# Designing a minibinder against Gallaecimonas type II secretion system protein H

The starting design is a 64-residue minibinder that lays two helices against strands and loops of its target, type II secretion system protein H from Gallaecimonas. All structures and binding effects here, however plausible, are computed and have not been measured.

Target sequence: MITLALVSILAGIAVPSYRTVMKERQLRHAAEAIRTQVLLGKSEAVRLNQDVNFFISATNGWCAGMTTRAITDGSDCDCASLDSGASAGQCTFTASNLTRVTSKNDYDWVNVTSTFDDDVLVLKARNKGVSNLSGGANNGRFDIKLAGESSGLCVVVSVLGRVRTCNLSGVGSCSC

Starting binder: GDEEYEKFLALYRNMRPAMFDYIEEYKKNPSEKNRKTVIEALNELREDPDFSALYEEALEFLAQ

Predicted starting complex, target first:
């Protein structure tokens, strides 16, 4: 028999667990969004027969975008001002399938950083591999963390262009 | 199942062109950067038994 007092206690315990679950869900969704966006960029580079610059910009915390235009690093880009016009500088999206942006506004409990040279991952059309802006190999990872915590996920991109989601803790099938 | 096999084949087909191009670039220009790229790529293949055939193919190409 469940009394009103017991139900009240169970409801009070559940509220903190709910926030923890939602933060972990947001973390996983952010990592999957970044992974999916990288895979889309790889596919588009082949389709367009053009290298795609996948960048992380620190504007408004963080944002992830893609462009076929020349850039010097991820900080050249402001995901909030991306459009087809030349006025946005070197980071204007030029292909419709590359307009996807993932940002702190979408995942406000999450911070994303990268280990890639210049915060740019070049997705190569010719060999389906990856490079830095100078054409050298550029394997690395995106670190996806809950704000104020050490826990998180990473999206690892190998020199052969393999994209995997791993645990920052090193537990599971792969580690960062 | 067939879905898992198809996912593996797609991954294999994506990784193979990069591996061979890195070896070819190293043969053309044996810089330290190109050497490290080939080594890192070969290590990735060696560490995964599912790609042992690609690893051996790559070593054979490198030796040519």
């Amino acid at each position: 028999m469940i009394t009103l007092a017991l139900v009240s206690i169970l409801a009070g315990i559940a509220v903190p667990s709910y926030r923890t679950v939602m933060k972990e869900r947001q973390l996983r969704h952010a990592a999957e969004a970044i992974r999916t966006q990288v895979l889309l960029g790889k596919s588009e580079a082949v389709r367009l027969n053009q290298d795609v610059n996948f960048f992380i910009s620190a504007t408004n915390g963080w944002c992830a975008g893609m462009t076929t235009r020349a850039i010097t690093d991820g900080s050249d880009c402001d995901c909030a001002s991306l459009d087809s016009g030349a006025s946005a500088g070197q980071c204007t999206f030029t292909a419709s399938n590359l307009t996807r942006v993932t940002s702190k506004n979408d995942y406000d409990w999450v911070n994303v950083t990268s280990t890639f040279d210049d915060d740019v991952l070049v997705l190569k059309a010719r060999n389906k591999g990856v490079s830095n802006l100078s054409g050298g190999a550029n394997n690395g990872r995106f670190d996806i963390k809950l704000a104020g915590e050490s826990s998180g996920l990473c999206v690892v991109v190998s020199v052969l262009g393999r994209v995997r989601t791993c645990n920052l803790s090193g537990v599971g099938s792969c580690s960062c | 199942g067939d879905e898992e096999y198809e996912k593996f084949l797609a991954l294999y087909r994506n990784m193979r062109p990069a591996m061979f191009d890195y070896i070819e670039e190293y043969k053309k220009n044996p810089s330290e950067k190109n050497r490290k790229t080939v080594i890192e790529a070969l290590n990735e293949l060696r560490e995964d038994p599912d790609f042992s055939a690609l690893y051996e193919e790559a070593l054979e190409f490198l030796a040519q």

Residues numbered above 100 belong to the target, and the rest to the binder. Target L160 sits among M15, A18, M19 and Y22 of helix 1 and A41, E44 and L45 of helix 2. Nearby, Y22 hydrogen-bonds to the target backbone and E44 to S158. Two salt bridges flank this patch, D21 with R126 and D48 with R162. The starting design is the first lead, and each candidate is made from the current lead and compared with it.

1. Y22H with E40R greatly reduces predicted binding. Y22 hydrogen-bonds to the backbone of V130 and V159, while E40 bonds to N139. The candidate has no reliable placement, so its contacts are unknown, but the shorter histidine may fail to reach the backbone groups that tyrosine does.

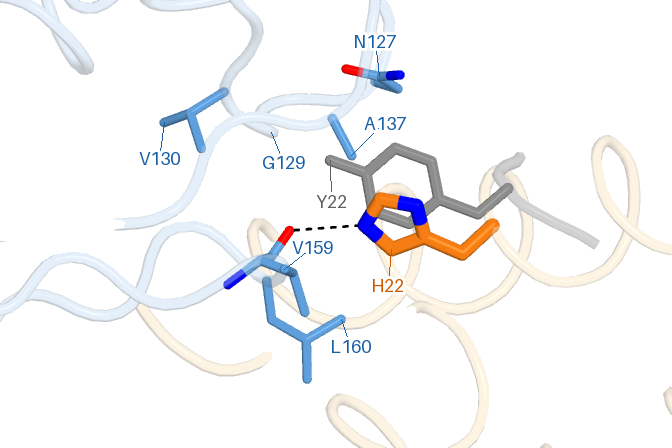
Y22H near target V130, V159 and L160, with the old side chain gray, the new one orange and target residues blue. In every panel, a dashed line is a polar contact in that particular model; the discussion ignores those that don't recur across predictions.

2. L11Y with A41V is far inferior by the score. In the lead, L11 rests against R162 and A41 against L160. Both replacements add bulk, and no dependable complex emerges. Branched valine could crowd L160, though the tyrosine may equally be responsible.

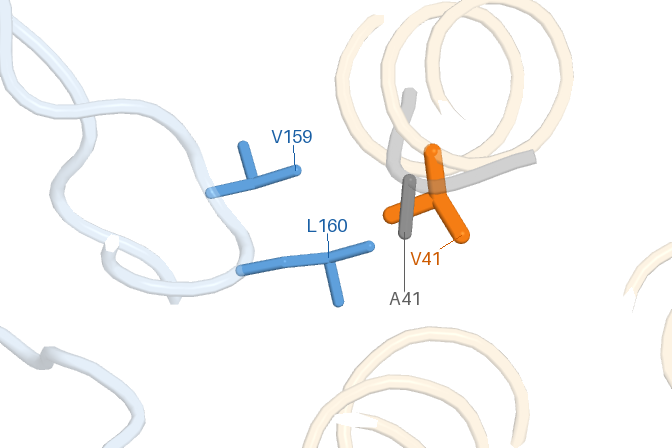
A41V beside target V159 and L160.

3. M19Y and E44R together are expected to hurt badly. Both original residues touch L160, and E44 also accepts a hydrogen bond from S158. The new binding mode is uncertain, but arginine is a poor substitute for an acceptor and would bring positive charge near R162.

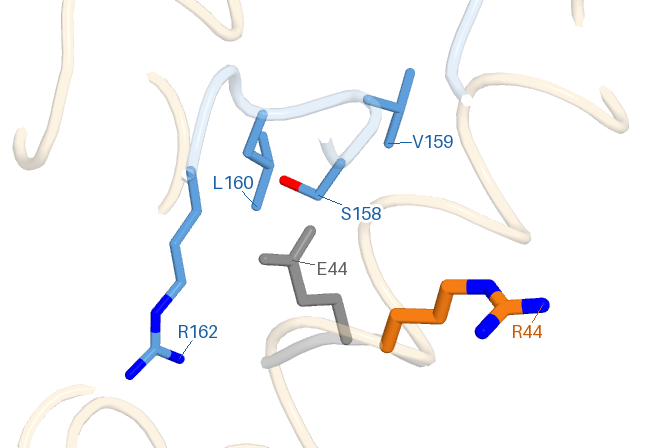
E44R, overlaid on the earlier design's pose, with target S158, L160 and R162.

4. With E40Q and D48A, predicted binding falls sharply. Glutamine could in principle keep the hydrogen bond to N139, whereas alanine cannot keep the salt bridge to R162. That makes D48A the likelier culprit, although there is no trustworthy structure to check.

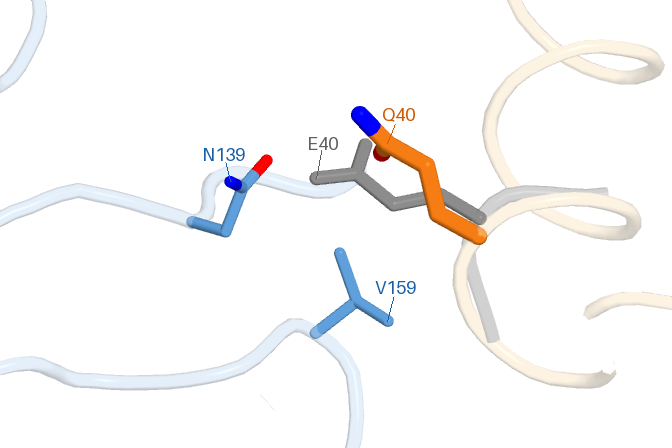
E40Q next to target N139 and V159.

5. M15L with F51Q scores as much inferior. M15 lies against L160, and loop residue F51 only grazes R162. The model cannot place this candidate with confidence. Leucine may fit less well than flexible methionine, or losing the aromatic ring may unsettle the binder itself.

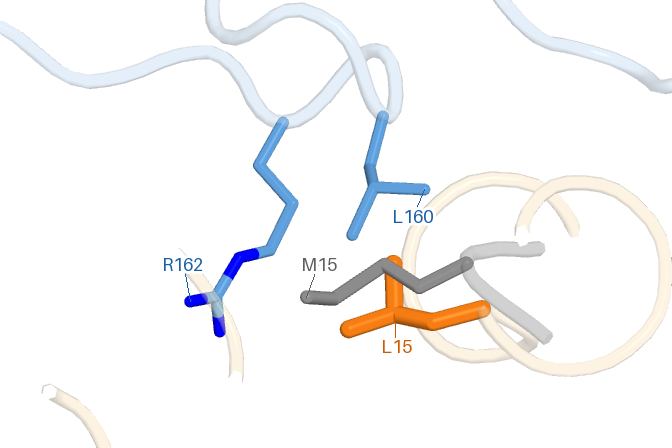
M15L with target L160 and R162.

6. L11M plus A18F is expected to hurt considerably. A18 touches L160 and comes close enough to N127 for a backbone-to-backbone hydrogen bond. Such a close approach probably leaves little room for a ring. The position of the whole binder becomes uncertain, including whether M11 still meets R162.

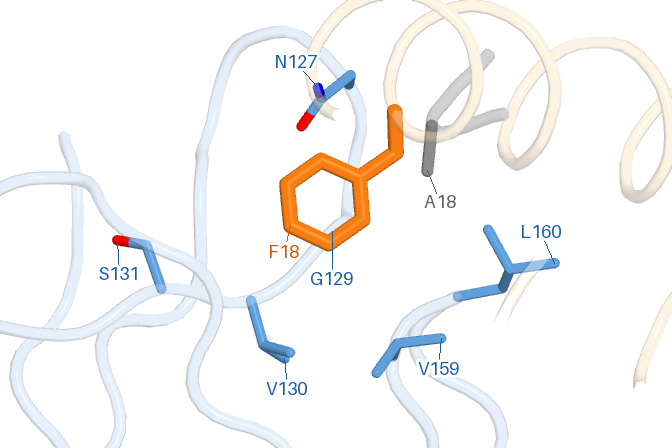
A18F among target N127, G129, V130 and L160.

7. L11S with E40R leaves predicted binding greatly reduced, with no convincing arrangement on the target. Serine offers R162 neither leucine's surface nor an opposite charge, and arginine reverses the charge beside N139 and V159. E40R has now appeared in two poor candidates, but never alone.

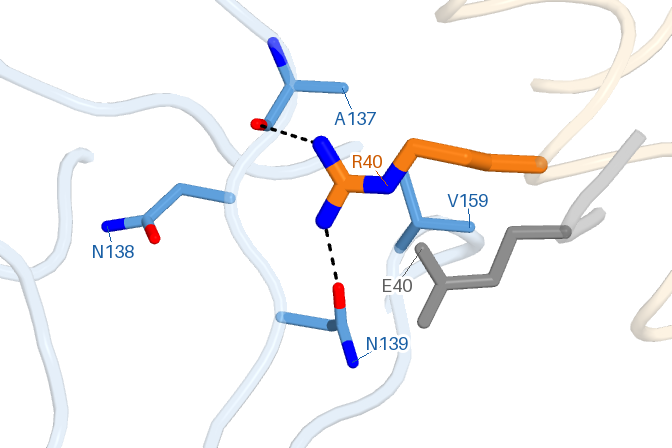
E40R near target A137, N139 and V159.

8. A18L combined with L45G is far inferior by the score. Both positions contact L160 in the lead, and the candidate yields no reliable interface. Leucine may overfill the space at position 18, while glycine removes a hydrophobic contact and tends to loosen a helix.

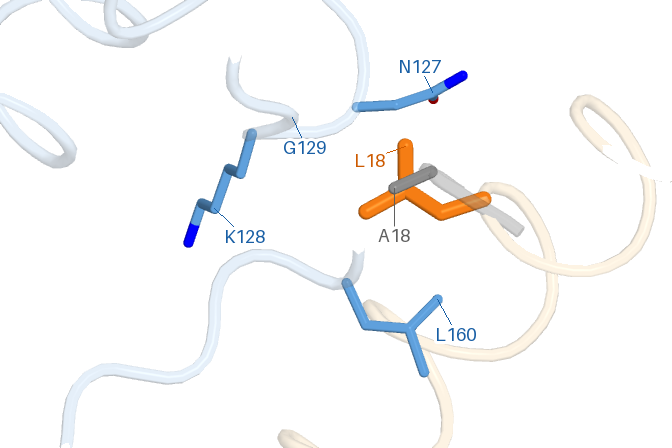
A18L beside target N127, K128 and L160.

9. L11R and L45M reduce predicted binding steeply. The original leucines touch R162 and L160, respectively, and the new contacts cannot be established. Methionine is a mild change, so repulsion between R11 and R162 is the more natural suspect.

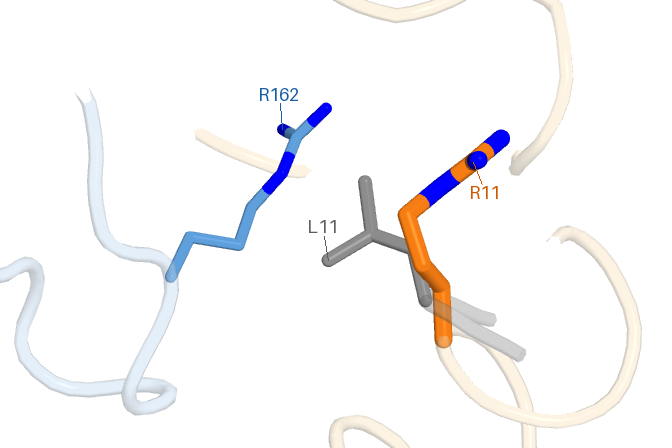
L11R with target R162.

10. P17H with A41G improves predicted binding. H17 keeps proline's contact with N127 and adds a hydrogen bond to the R126 backbone, which proline has no donor to make. G41 only brushes V159 and L160, perhaps letting the binder settle differently. E25 gains a salt bridge to R126, M15 reaches R162 and Y22 meets N127, while the A18 backbone bond and the contact of T37 with A137 disappear. Both replacements enter the current lead.

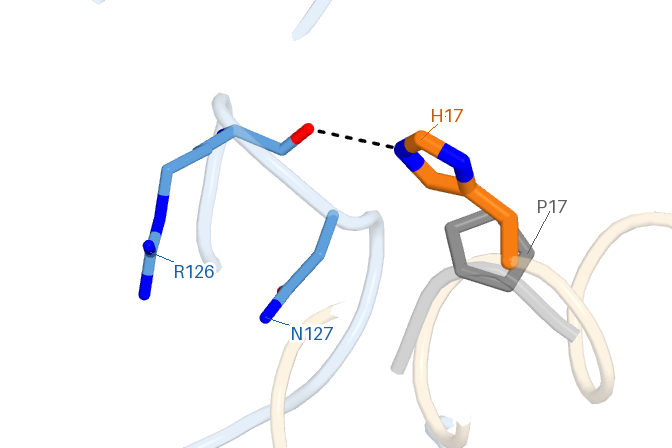
P17H next to target R126 and N127.

11. M15F with F51Y is expected to hurt severely. M15 now touches both L160 and R162, with F51 at the fringe of R162. No credible complex is predicted. As with leucine earlier, a stiffer side chain may be unable to follow methionine's path between these residues.

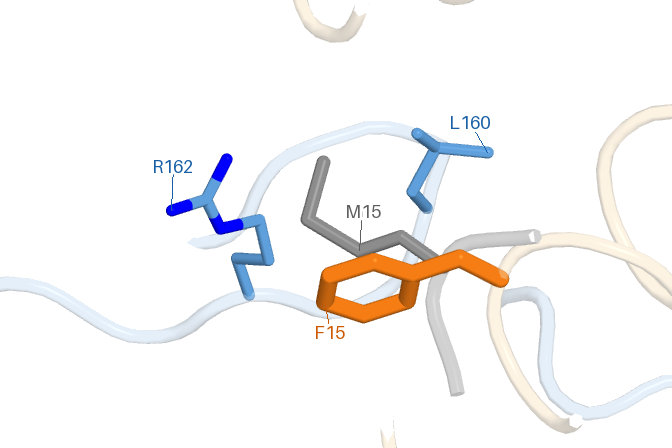
M15F with target L160 and R162.

12. L11D with E40M is superior by the score. D11 turns a packing contact with R162 into a salt bridge, supplying the negative charge that tyrosine, methionine, serine and arginine all lack. E40 lies against V159, whereas M40 packs against A137, a nonpolar neighbour that may suit it better than it does glutamine or arginine. E44 also gains a bond to the L160 backbone, F51 closes on R162 and the A18 backbone bond returns, though Y22 leaves N127. The pair is carried forward, and the credit cannot be divided.

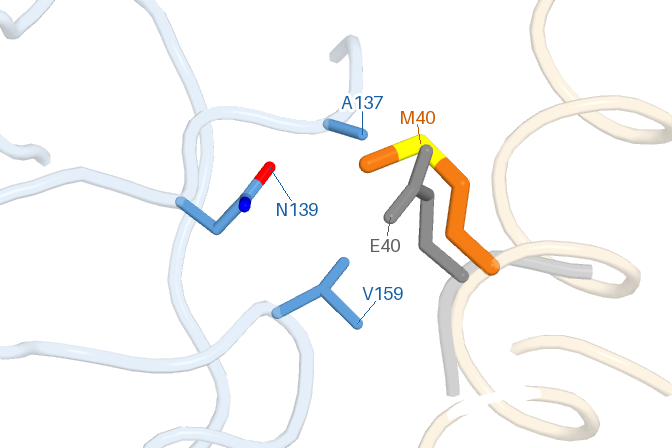
E40M near target A137, N139 and V159.

13. A18E with E44D sharply reduces predicted binding, leaving the binder's placement in doubt. Glutamate puts bulk and charge where alanine meets L160. Aspartate keeps the charge at position 44 but is one carbon shorter, so it may not reach both S158 and the L160 backbone.

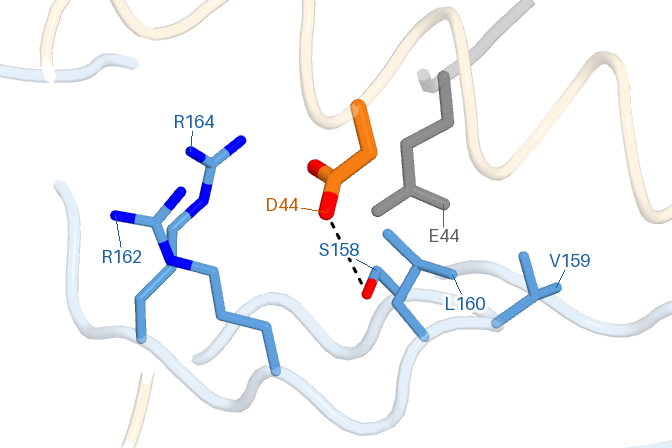
E44D with target S158, L160 and R162.

14. M15W and E44L make a candidate far inferior by the score. Tryptophan is much bulkier than the methionine lying against L160 and R162, and leucine cannot make either of E44's side-chain hydrogen bonds. Both explanations are tentative, since no dependable structure results.

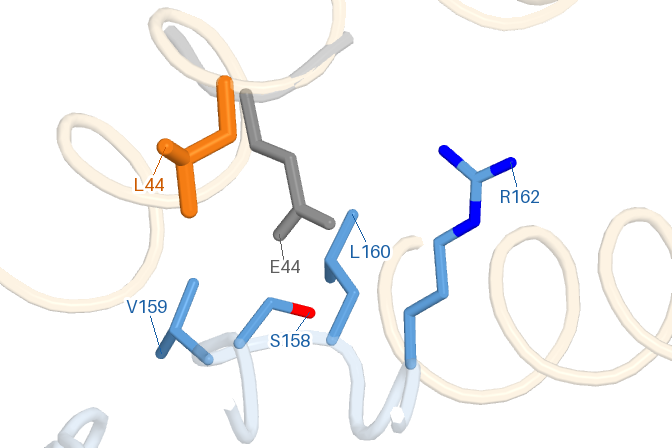
E44L, overlaid on the earlier design's pose, with target S158, V159 and L160.

15. D21S with E25D is expected to help. Both salt bridges to R126 are lost, along with D21's hydrogen bond to N127. S21 rests against K128, and D25 has no lasting target contact. N14 moves its hydrogen bond from K128 to N127, Y22 meets G129, T37 bonds to the A137 backbone, and A18 loses its backbone bond. These contacts do not clearly explain the gain, though exposed salt bridges are often worth little in water. This becomes the current lead.

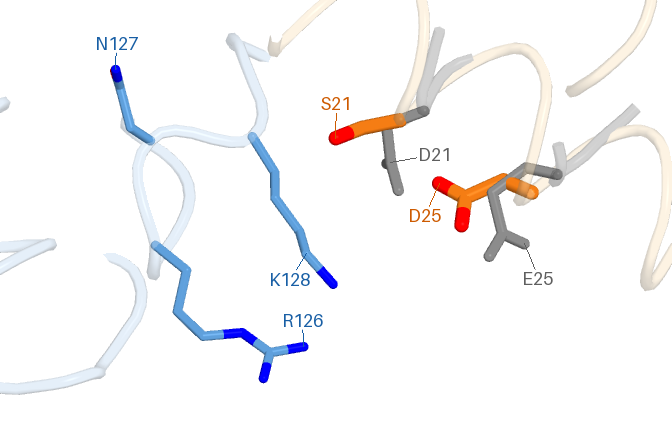
D21S and E25D beside target R126, N127 and K128.

16. With Y22R and F51Y, predicted binding is greatly reduced. R22 bonds to the backbone of K128 and V130 and lies against K128, but lacks tyrosine's bond to V159 and its packing with G129 and L160. Y51 hardly reaches R162. D25 gains a salt bridge to K128, yet D11 loses its own to R162 and T37 leaves A137. Taken with Y22H, this suggests that position 22 needs tyrosine's combination of ring and reach, although F51Y may share the blame.

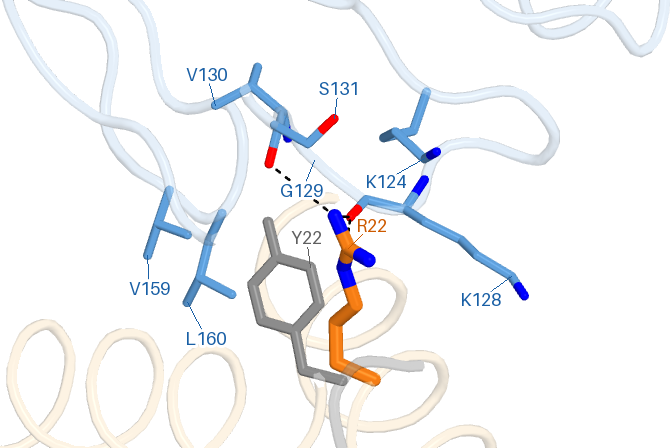
Y22R among target K128, V130, V159 and L160.

17. E44A with L45A is expected to hurt greatly. A44 still touches L160 but loses the V159 contact and both hydrogen bonds, and A45 makes only glancing contact with L160. On helix 1, N14 returns to K128 and A18 regains its backbone bond, while S21 leaves K128 and Y22 leaves G129. The loss probably reflects a weaker hold around L160.

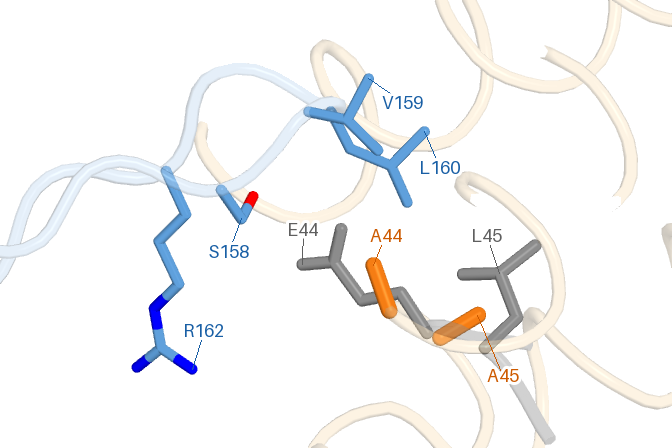
E44A and L45A with target S158, V159 and L160.

The best design overall is candidate 15, carrying L11D, P17H, D21S, E25D, E40M and A41G. It is far superior to the start by the score, and its interface is predicted with confidence.

Final binder: GDEEYEKFLADYRNMRHAMFSYIEDYKKNPSEKNRKTVIMGLNELREDPDFSALYEEALEFLAQ

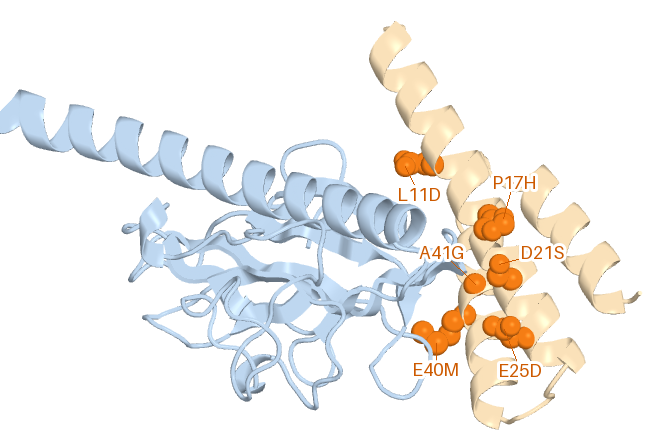
The final complex, with the target pale blue, the binder pale orange and side chains that differ from the start as orange spheres.

The predictions favor a binder that encloses target L160 with M15, A18, M19, Y22 and L45, keeping positions 18 and 41 small. They favor tyrosine at 22 and glutamate at 44, both long enough to hydrogen-bond to the target backbone around this patch. R162 is best met by acids at 11 and 48, with F51 alongside. At the edges, the preferred design has histidine at 17 bonding to the R126 backbone, a small serine at 21 and methionine at 40 against A137 and V159. Salt bridges to R126 appear dispensable.

Because replacements come in pairs, each single-position preference is an inference. On that footing, the predictions argue against positive charge near R162, bulk at 18 or 41, rings or branching at 15 and a smaller side chain at 45, and against giving up Y22 or E44.